Substitutions in a nanobody against an actinomycete NIPSNAP domain

The surface this nanobody covers, on a NIPSNAP domain-containing protein from Actinomycetes, is made of beta strands and the helices and loops beside them. It mixes hydrophobic side chains with charges of both signs.

Target sequence: MTTVQLRRYDVEPGRMADFLAWFPGLAPVRAQYGFRLLFAYADEANDTFTWAVEHDADEAGFREVEATYNASPERAAVFETFPACITDMQIGFVRPVL

Starting nanobody: AVQLQASGGGFVQPGGSLRLSCAASGFTSDEDIMGWFRQAPGKEREFVSAIIETFGITYYADSVKGRFTISRDNSKNTVYLQMNSLRAEDTATYYCAREDIYNNKRFVDFGPDAVWGQGTQVTVSS

In silico complex, binder last:
Amino acid sequence: MTTVQLRRYDVEPGRMADFLAWFPGLAPVRAQYGFRLLFAYADEANDTFTWAVEHDADEAGFREVEATYNASPERAAVFETFPACITDMQIGFVRPVL
Amino acid sequence: AVQLQASGGGFVQPGGSLRLSCAASGFTSDEDIMGWFRQAPGKEREFVSAIIETFGITYYADSVKGRFTISRDNSKNTVYLQMNSLRAEDTATYYCAREDIYNNKRFVDFGPDAVWGQGTQVTVSS
């Protein structure tokens, strides 16, 4: 069983470059906790960033590992340099179609 | 289980200020949505403000923008609503609420799985 989470952020106009300089630091921490990044796209015309992660478990198992990751010191360390440039977010579990 | 306790209501004259507090017990996440709603007698409950701590994201109803400020202190597991320039139409029972971000499609309307605190009365009268 694999669960996929889609994440969409609105980025403050003019701040996408700051966000993109920061964002790759999450990849190794996500991998350490058993997440795989599926894609990550910056839509600069609309100031949005969309990415997805997956984990080999059902939704309950995904949420359990996510809670551990969210509380982790490694994640906290990455966020110490977060540029404070996100104005909205939407997160959800999604089903692959293709 | 998360439990919420709202406090800080009272009587105030128009133009005055109040600060509401919402203390959470139990586990909460930085990605949880914490919010304030209000209900005047004979009216439907309406959205006031919400916060997601992870990115410092805040939301306000148009009727309170510029007058109210929501903030969150995770060290005390508490959400605050600073209400300035109060008007008679702000008179209501104020409720704090928490919802899992996965269950909230719009921050102006919390779903059936939201946790609600007991209300605190705010009365703005000369």

All structures and changes in binding here are computed, not measured. Numbering is sequential along each chain and follows no antibody scheme. Every substitution is in the binder, and each candidate is compared with its parent, the best design so far.

The p.Tyr102Val change in CDR3 leaves predicted affinity about the same. Tyrosine hydrogen-bonds to target Gln5 and Glu66 and rests against Arg63, Ile91 and Phe93. Valine keeps only the last two contacts, which suggests that hydrophobic contact is enough in this parent.

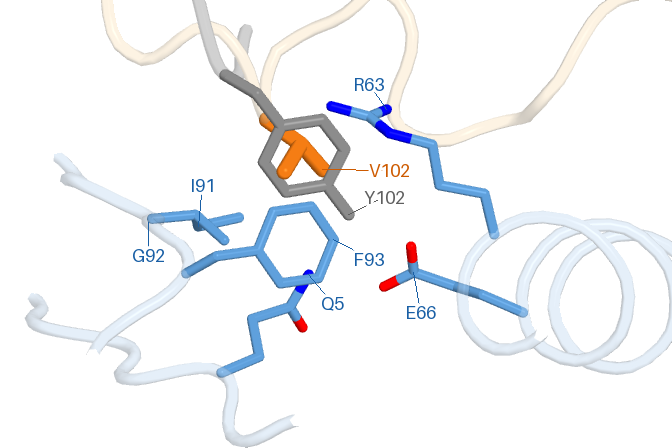
Close-up of p.Tyr102Val, with the old side chain gray, the new one orange, and target residues, including Gln5, Glu66, Ile91 and Phe93, blue. These views use one predicted model apiece and draw its polar contacts as dashes; the text goes by what most predictions agree on, which may be fewer bonds.

Following p.Glu31Leu + p.Phe55Tyr + p.Ile101Tyr, the modelled complex is less stable. In CDR1, Leu31 trades a salt bridge with target Arg7 for contact with Ile91. In CDR2, Tyr55 hydrogen-bonds to that arginine but leaves target Tyr9, while binder Tyr101 moves from target Ile91 toward Gln90 and bonds to the Met89 backbone. The lost charge pair may matter, but no substitution is isolated.

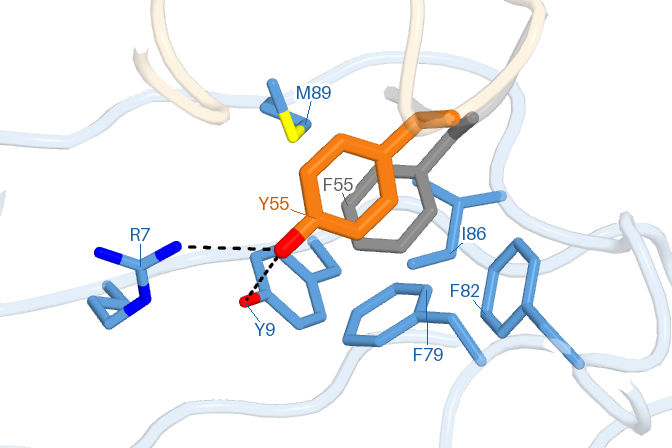
The p.Phe55Tyr site with target Arg7, Tyr9, Phe79, Phe82, Ile86 and Met89.

By prediction, p.Glu31Asp + p.Thr54Leu + p.Phe107Pro probably makes no difference to binding. The shorter Asp31 loses the bridge to target Arg7 yet stays near the like charge of Glu66. Leu54 adds target Met89 to its Phe79 contact, possibly compensating. Neither residue at CDR3 position 107 has a lasting partner.

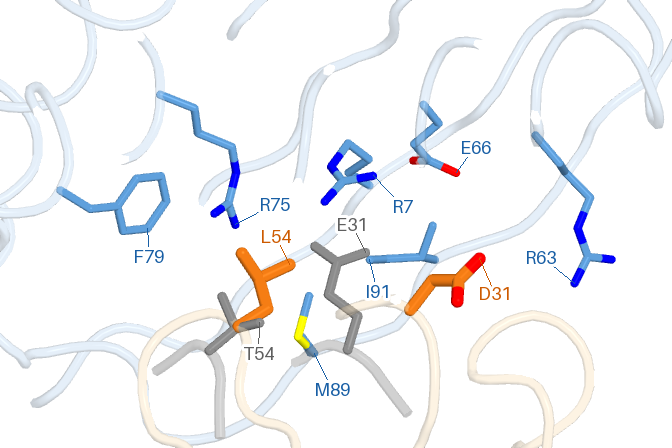
The p.Glu31Asp + p.Thr54Leu sites with target Arg7, Glu66, Phe79 and Met89.

The p.Thr54Tyr + p.Ile57Tyr + p.Tyr102Leu candidate greatly reduces predicted binding. It cannot be placed reliably on the target, so its contacts are unknown. In the parent, Ile57 lies along target residues Ile86 to Met89 and Thr54 touches target Phe79. Two new aromatic rings may crowd CDR2, though the third substitution could also contribute.

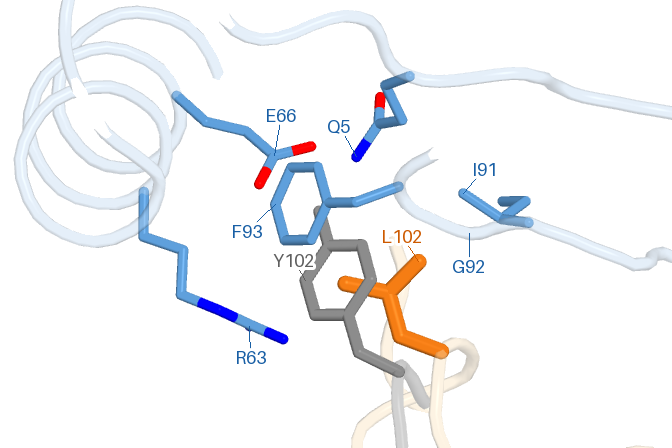
The p.Tyr102Leu site with target Gln5, Arg63, Glu66, Ile91 and Phe93.

The p.Thr54Gly change does not appreciably alter computed affinity. Position 54 loses target Phe79 and binder Phe55 loses target Tyr9, while binder Asp30 meets target Arg75. The threonine side chain seems dispensable here.

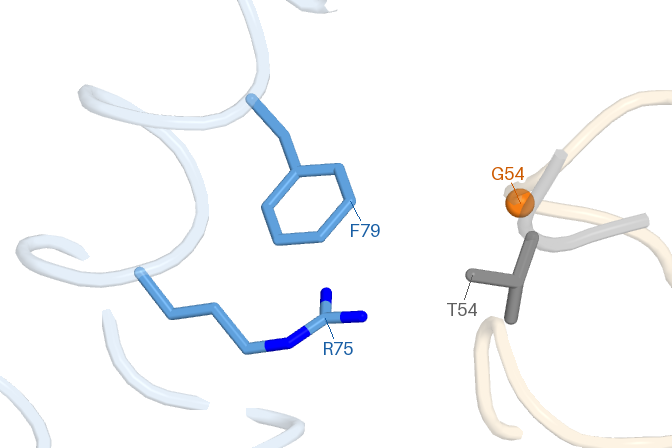
The p.Thr54Gly site with target Arg75 and Phe79.

Following p.Thr54Val, the predicted complex is about equally stable. Valine, shaped like threonine, keeps the contact with target Phe79, so the hydroxyl appears unnecessary. Other contacts come and go without net benefit, including new salt bridges from binder Glu31 and Arg106 to target Arg75 and Asp88, respectively.

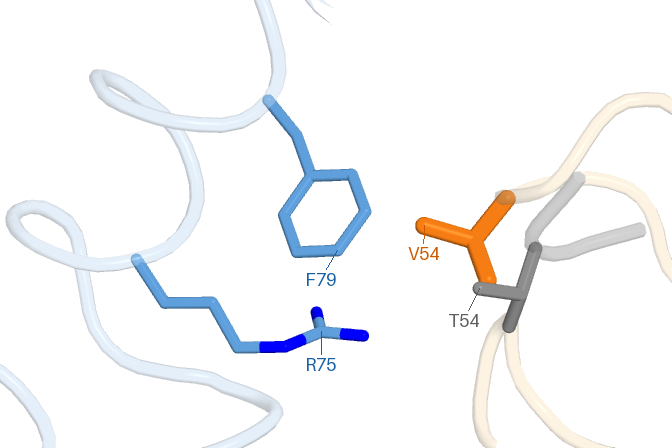
The p.Thr54Val site with target Arg75 and Phe79.

The p.Glu31Tyr substitution is expected to impair binding severely. No dependable arrangement of the complex emerges. Tyrosine cannot form glutamate's salt bridge with target Arg7, but the Asp31 candidate loses that bridge without penalty, so the ring's bulk or the missing charge is a likelier cause.

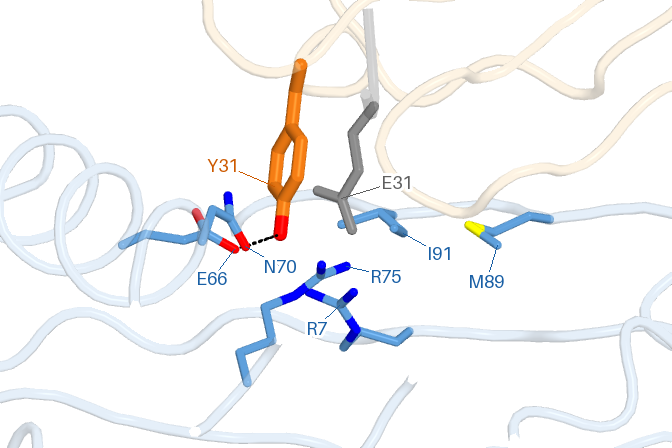
The p.Glu31Tyr site with target Arg7, Glu66, Asn70 and Arg75.

Relative to the parent, p.Tyr59Arg + p.Ile101Phe + p.Phe107Thr does essentially nothing to predicted binding. Arg59 replaces a hydrogen bond to target Asp88 with a salt bridge, and Thr107 adds hydrogen bonds to the same aspartate. Phe101 covers target Met89 and Ile91 as isoleucine does. The added polar contacts may only repay the cost of displacing water.

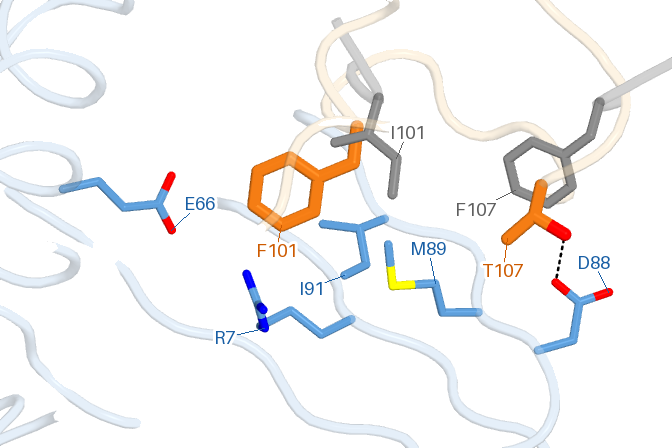
The p.Ile101Phe + p.Phe107Thr sites with target Asp88, Met89 and Ile91.

The p.Phe107Arg change increases predicted affinity. Where phenylalanine has no persistent contact, arginine forms a salt bridge with target Asp88 and a hydrogen bond to the Met89 backbone. Binder Thr54 also reaches that methionine. A long, positive side chain plausibly suits this acidic spot on the strand. This candidate replaces the starting design as the parent.

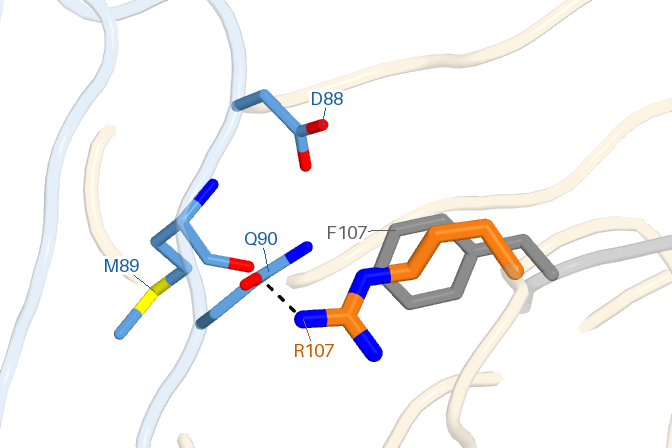
The p.Phe107Arg site with target Asp88, Met89 and Gln90.

Following p.Glu31Thr + p.Ile57Tyr + p.Tyr102Val, the modelled complex is far less stable. Its geometry is too uncertain to assign contacts. Val102 alone is tolerated in the starting design, so suspicion falls on removing the charge of Glu31 or putting Tyr57 against the target strand. Both candidates with Tyr57 fare badly, but neither isolates it.

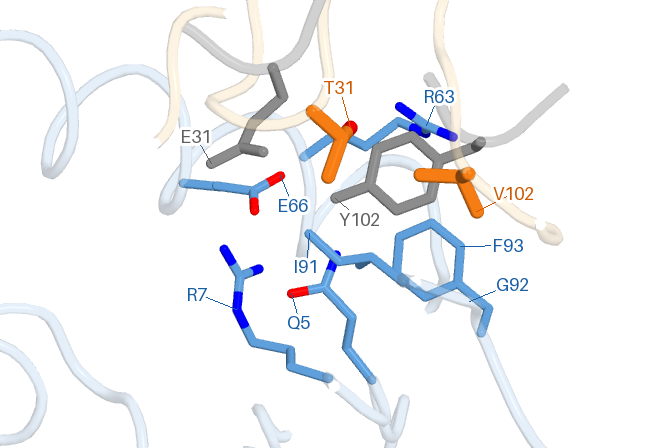
The p.Glu31Thr + p.Tyr102Val sites with target Gln5, Arg7, Glu66, Ile91 and Phe93.

In the model, p.Ser29Phe + p.Thr54Gly + p.Arg107Pro probably impairs binding. Phe29 gains a contact with target Ala67, but Gly54 lets go of target Met89, and Pro107 forfeits both of arginine's polar links to the strand. These losses may outweigh the gains, which include a bridge from binder Arg106 to target Asp88.

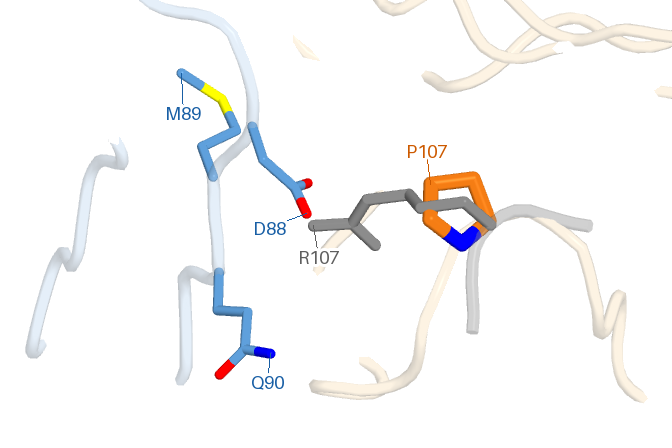
The p.Arg107Pro site with target Asp88, Met89 and Gln90.

The p.Thr54Leu + p.Phe55Leu + p.Arg107Pro candidate greatly improves predicted binding and becomes the parent. The nanobody shifts on the target. Position 54 leaves target Met89 to lie against Asn70, its backbone hydrogen-bonding to Arg75. Leu55 gives up target Tyr9, Trp22, Phe79, Phe82 and Ile86, keeping only Met89. Pro107 trades arginine's polar bonds for nonpolar contact with that methionine, and binder Glu31 now bonds to the backbone of target Ala67.

The gain plausibly comes from the new seating as a whole. Leu54 and Pro107 bring no benefit in the earlier candidate with Asp31 and Phe55, which hints that the smaller Leu55 permits the shift, although the difference at position 31 leaves this unproven.

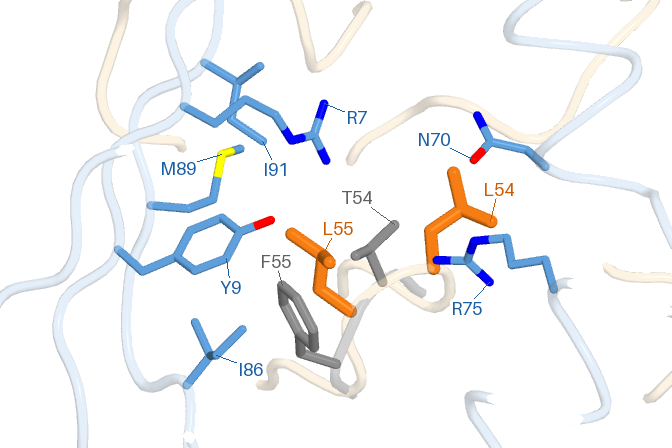
The p.Thr54Leu + p.Phe55Leu sites with target Tyr9, Asn70, Arg75, Ile86 and Met89.

The p.Tyr102Arg change sharply decreases predicted affinity. The model no longer settles on a trustworthy placement. In this parent, tyrosine lies against target Arg63, Glu66 and Ile91 and hydrogen-bonds to Glu66 and Asn70. Given the earlier tolerance of valine, a positive charge near target Arg63 may be the problem, or the ring may matter more after the shift.

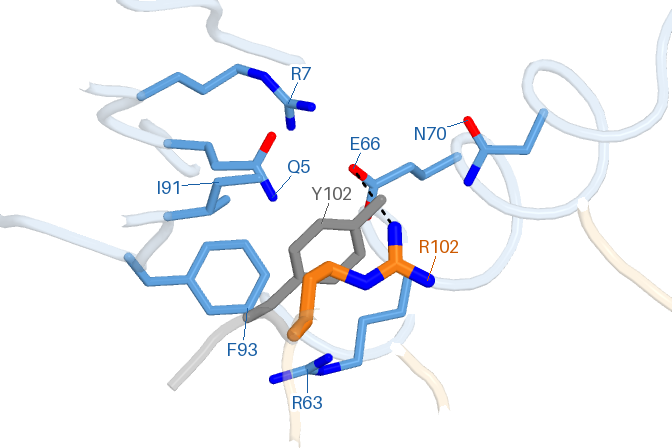
The p.Tyr102Arg site with target Arg7, Arg63, Glu66, Asn70 and Ile91.

Following p.Ile33Pro + p.Leu54Gly + p.Arg106Lys, the computed complex is much less stable. Lys106 preserves the salt bridges to target Asp10 and Asp88. Gly54 keeps its backbone bond to target Arg75 but loses Asn70, and binder Glu31 returns from target Ala67 to Arg7. Position 33 has no regular target partner before or after, though proline could distort CDR1.

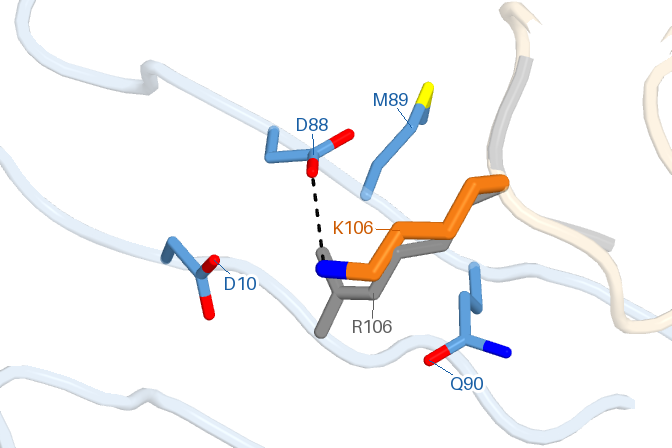
The p.Arg106Lys site with target Asp10, Asp88, Met89 and Gln90.

The p.Leu54Gly + p.Leu55Phe + p.Arg106Lys combination is expected to impair binding heavily. Phe55 regains target Phe79, Phe82 and Ile86, but Gly54 and Lys106 disengage, and binder Glu31 again swaps target Ala67 for Arg7. The contacts resemble those of the starting design, suggesting that the shift is undone.

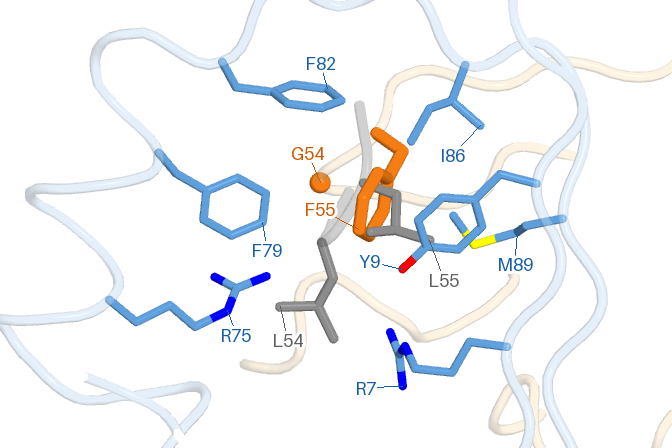
The p.Leu54Gly + p.Leu55Phe sites with target Arg75, Phe79, Phe82, Ile86 and Met89.

Relative to the parent, p.Ile57Met greatly reduces predicted binding. Methionine keeps target Ile86 but turns from Thr87, Asp88 and Met89 toward Phe82 and Ala84. Binder Tyr59 also loses its hold on target Asp88. Branched isoleucine seems to seat CDR2 on the strand in a way that a flexible side chain, though also hydrophobic, does not.

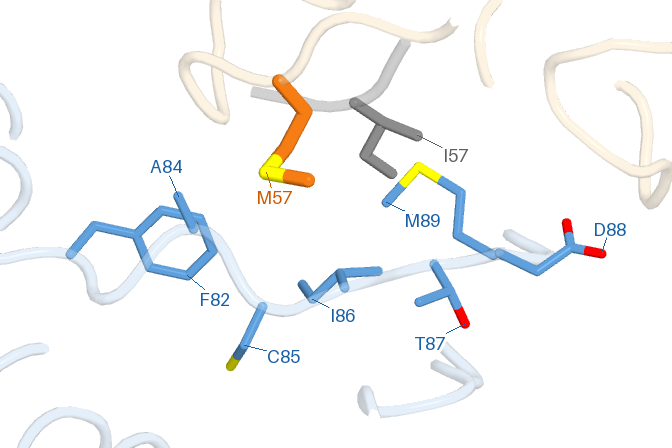
The p.Ile57Met site with target Phe82, Ala84, Ile86, Thr87, Asp88 and Met89.

The best design overall is the starting nanobody with p.Thr54Leu + p.Phe55Leu + p.Phe107Pro. It is predicted to bind far better than the start, and its interface is modelled with confidence.

Final sequence: AVQLQASGGGFVQPGGSLRLSCAASGFTSDEDIMGWFRQAPGKEREFVSAIIELLGITYYADSVKGRFTISRDNSKNTVYLQMNSLRAEDTATYYCAREDIYNNKRPVDFGPDAVWGQGTQVTVSS

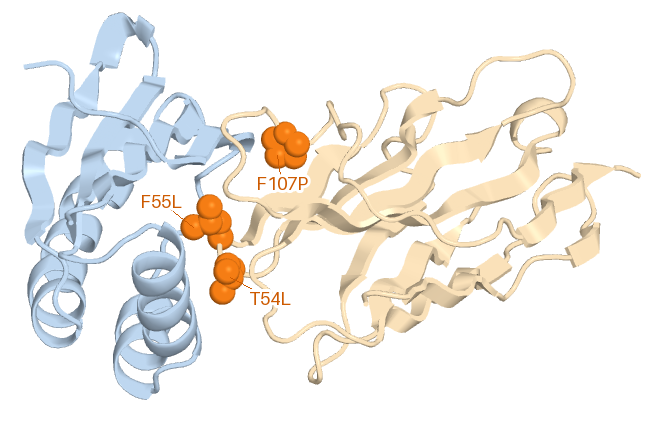
The whole final complex, with the target pale blue, the binder pale orange and the side chains that differ from the start as orange spheres.

The predictions favor a binder that surrounds target Met89 with nonpolar, nonaromatic side chains, here Ile52, Leu55, Ile57, Ile101 and Pro107. The evidence is most direct for isoleucine at 57, while Leu54, Leu55 and Pro107 are supported only as a set.

Polar contacts border this core. Binder Tyr59 bonds to target Asp88, binder Arg106 pairs with target Asp10 and Asp88, and binder Asp100 pairs with target Arg63. The backbones of binder Asn103 and Asn104 bond to that of target Ile91, though neither these asparagines nor Asp100 is tested by substitution. Facing the target's helical residues Glu66, Ala67 and Asn70, the favored design offers glutamate at 31, leucine at 54 and tyrosine at 102.

The predictions argue against tyrosine at binder position 31, arginine at 102, methionine and perhaps tyrosine at 57, and, less certainly, Gly54 combined with Lys106. They favor side chains that fit the strand and helices together, and extra contacts alone are no guarantee of a gain.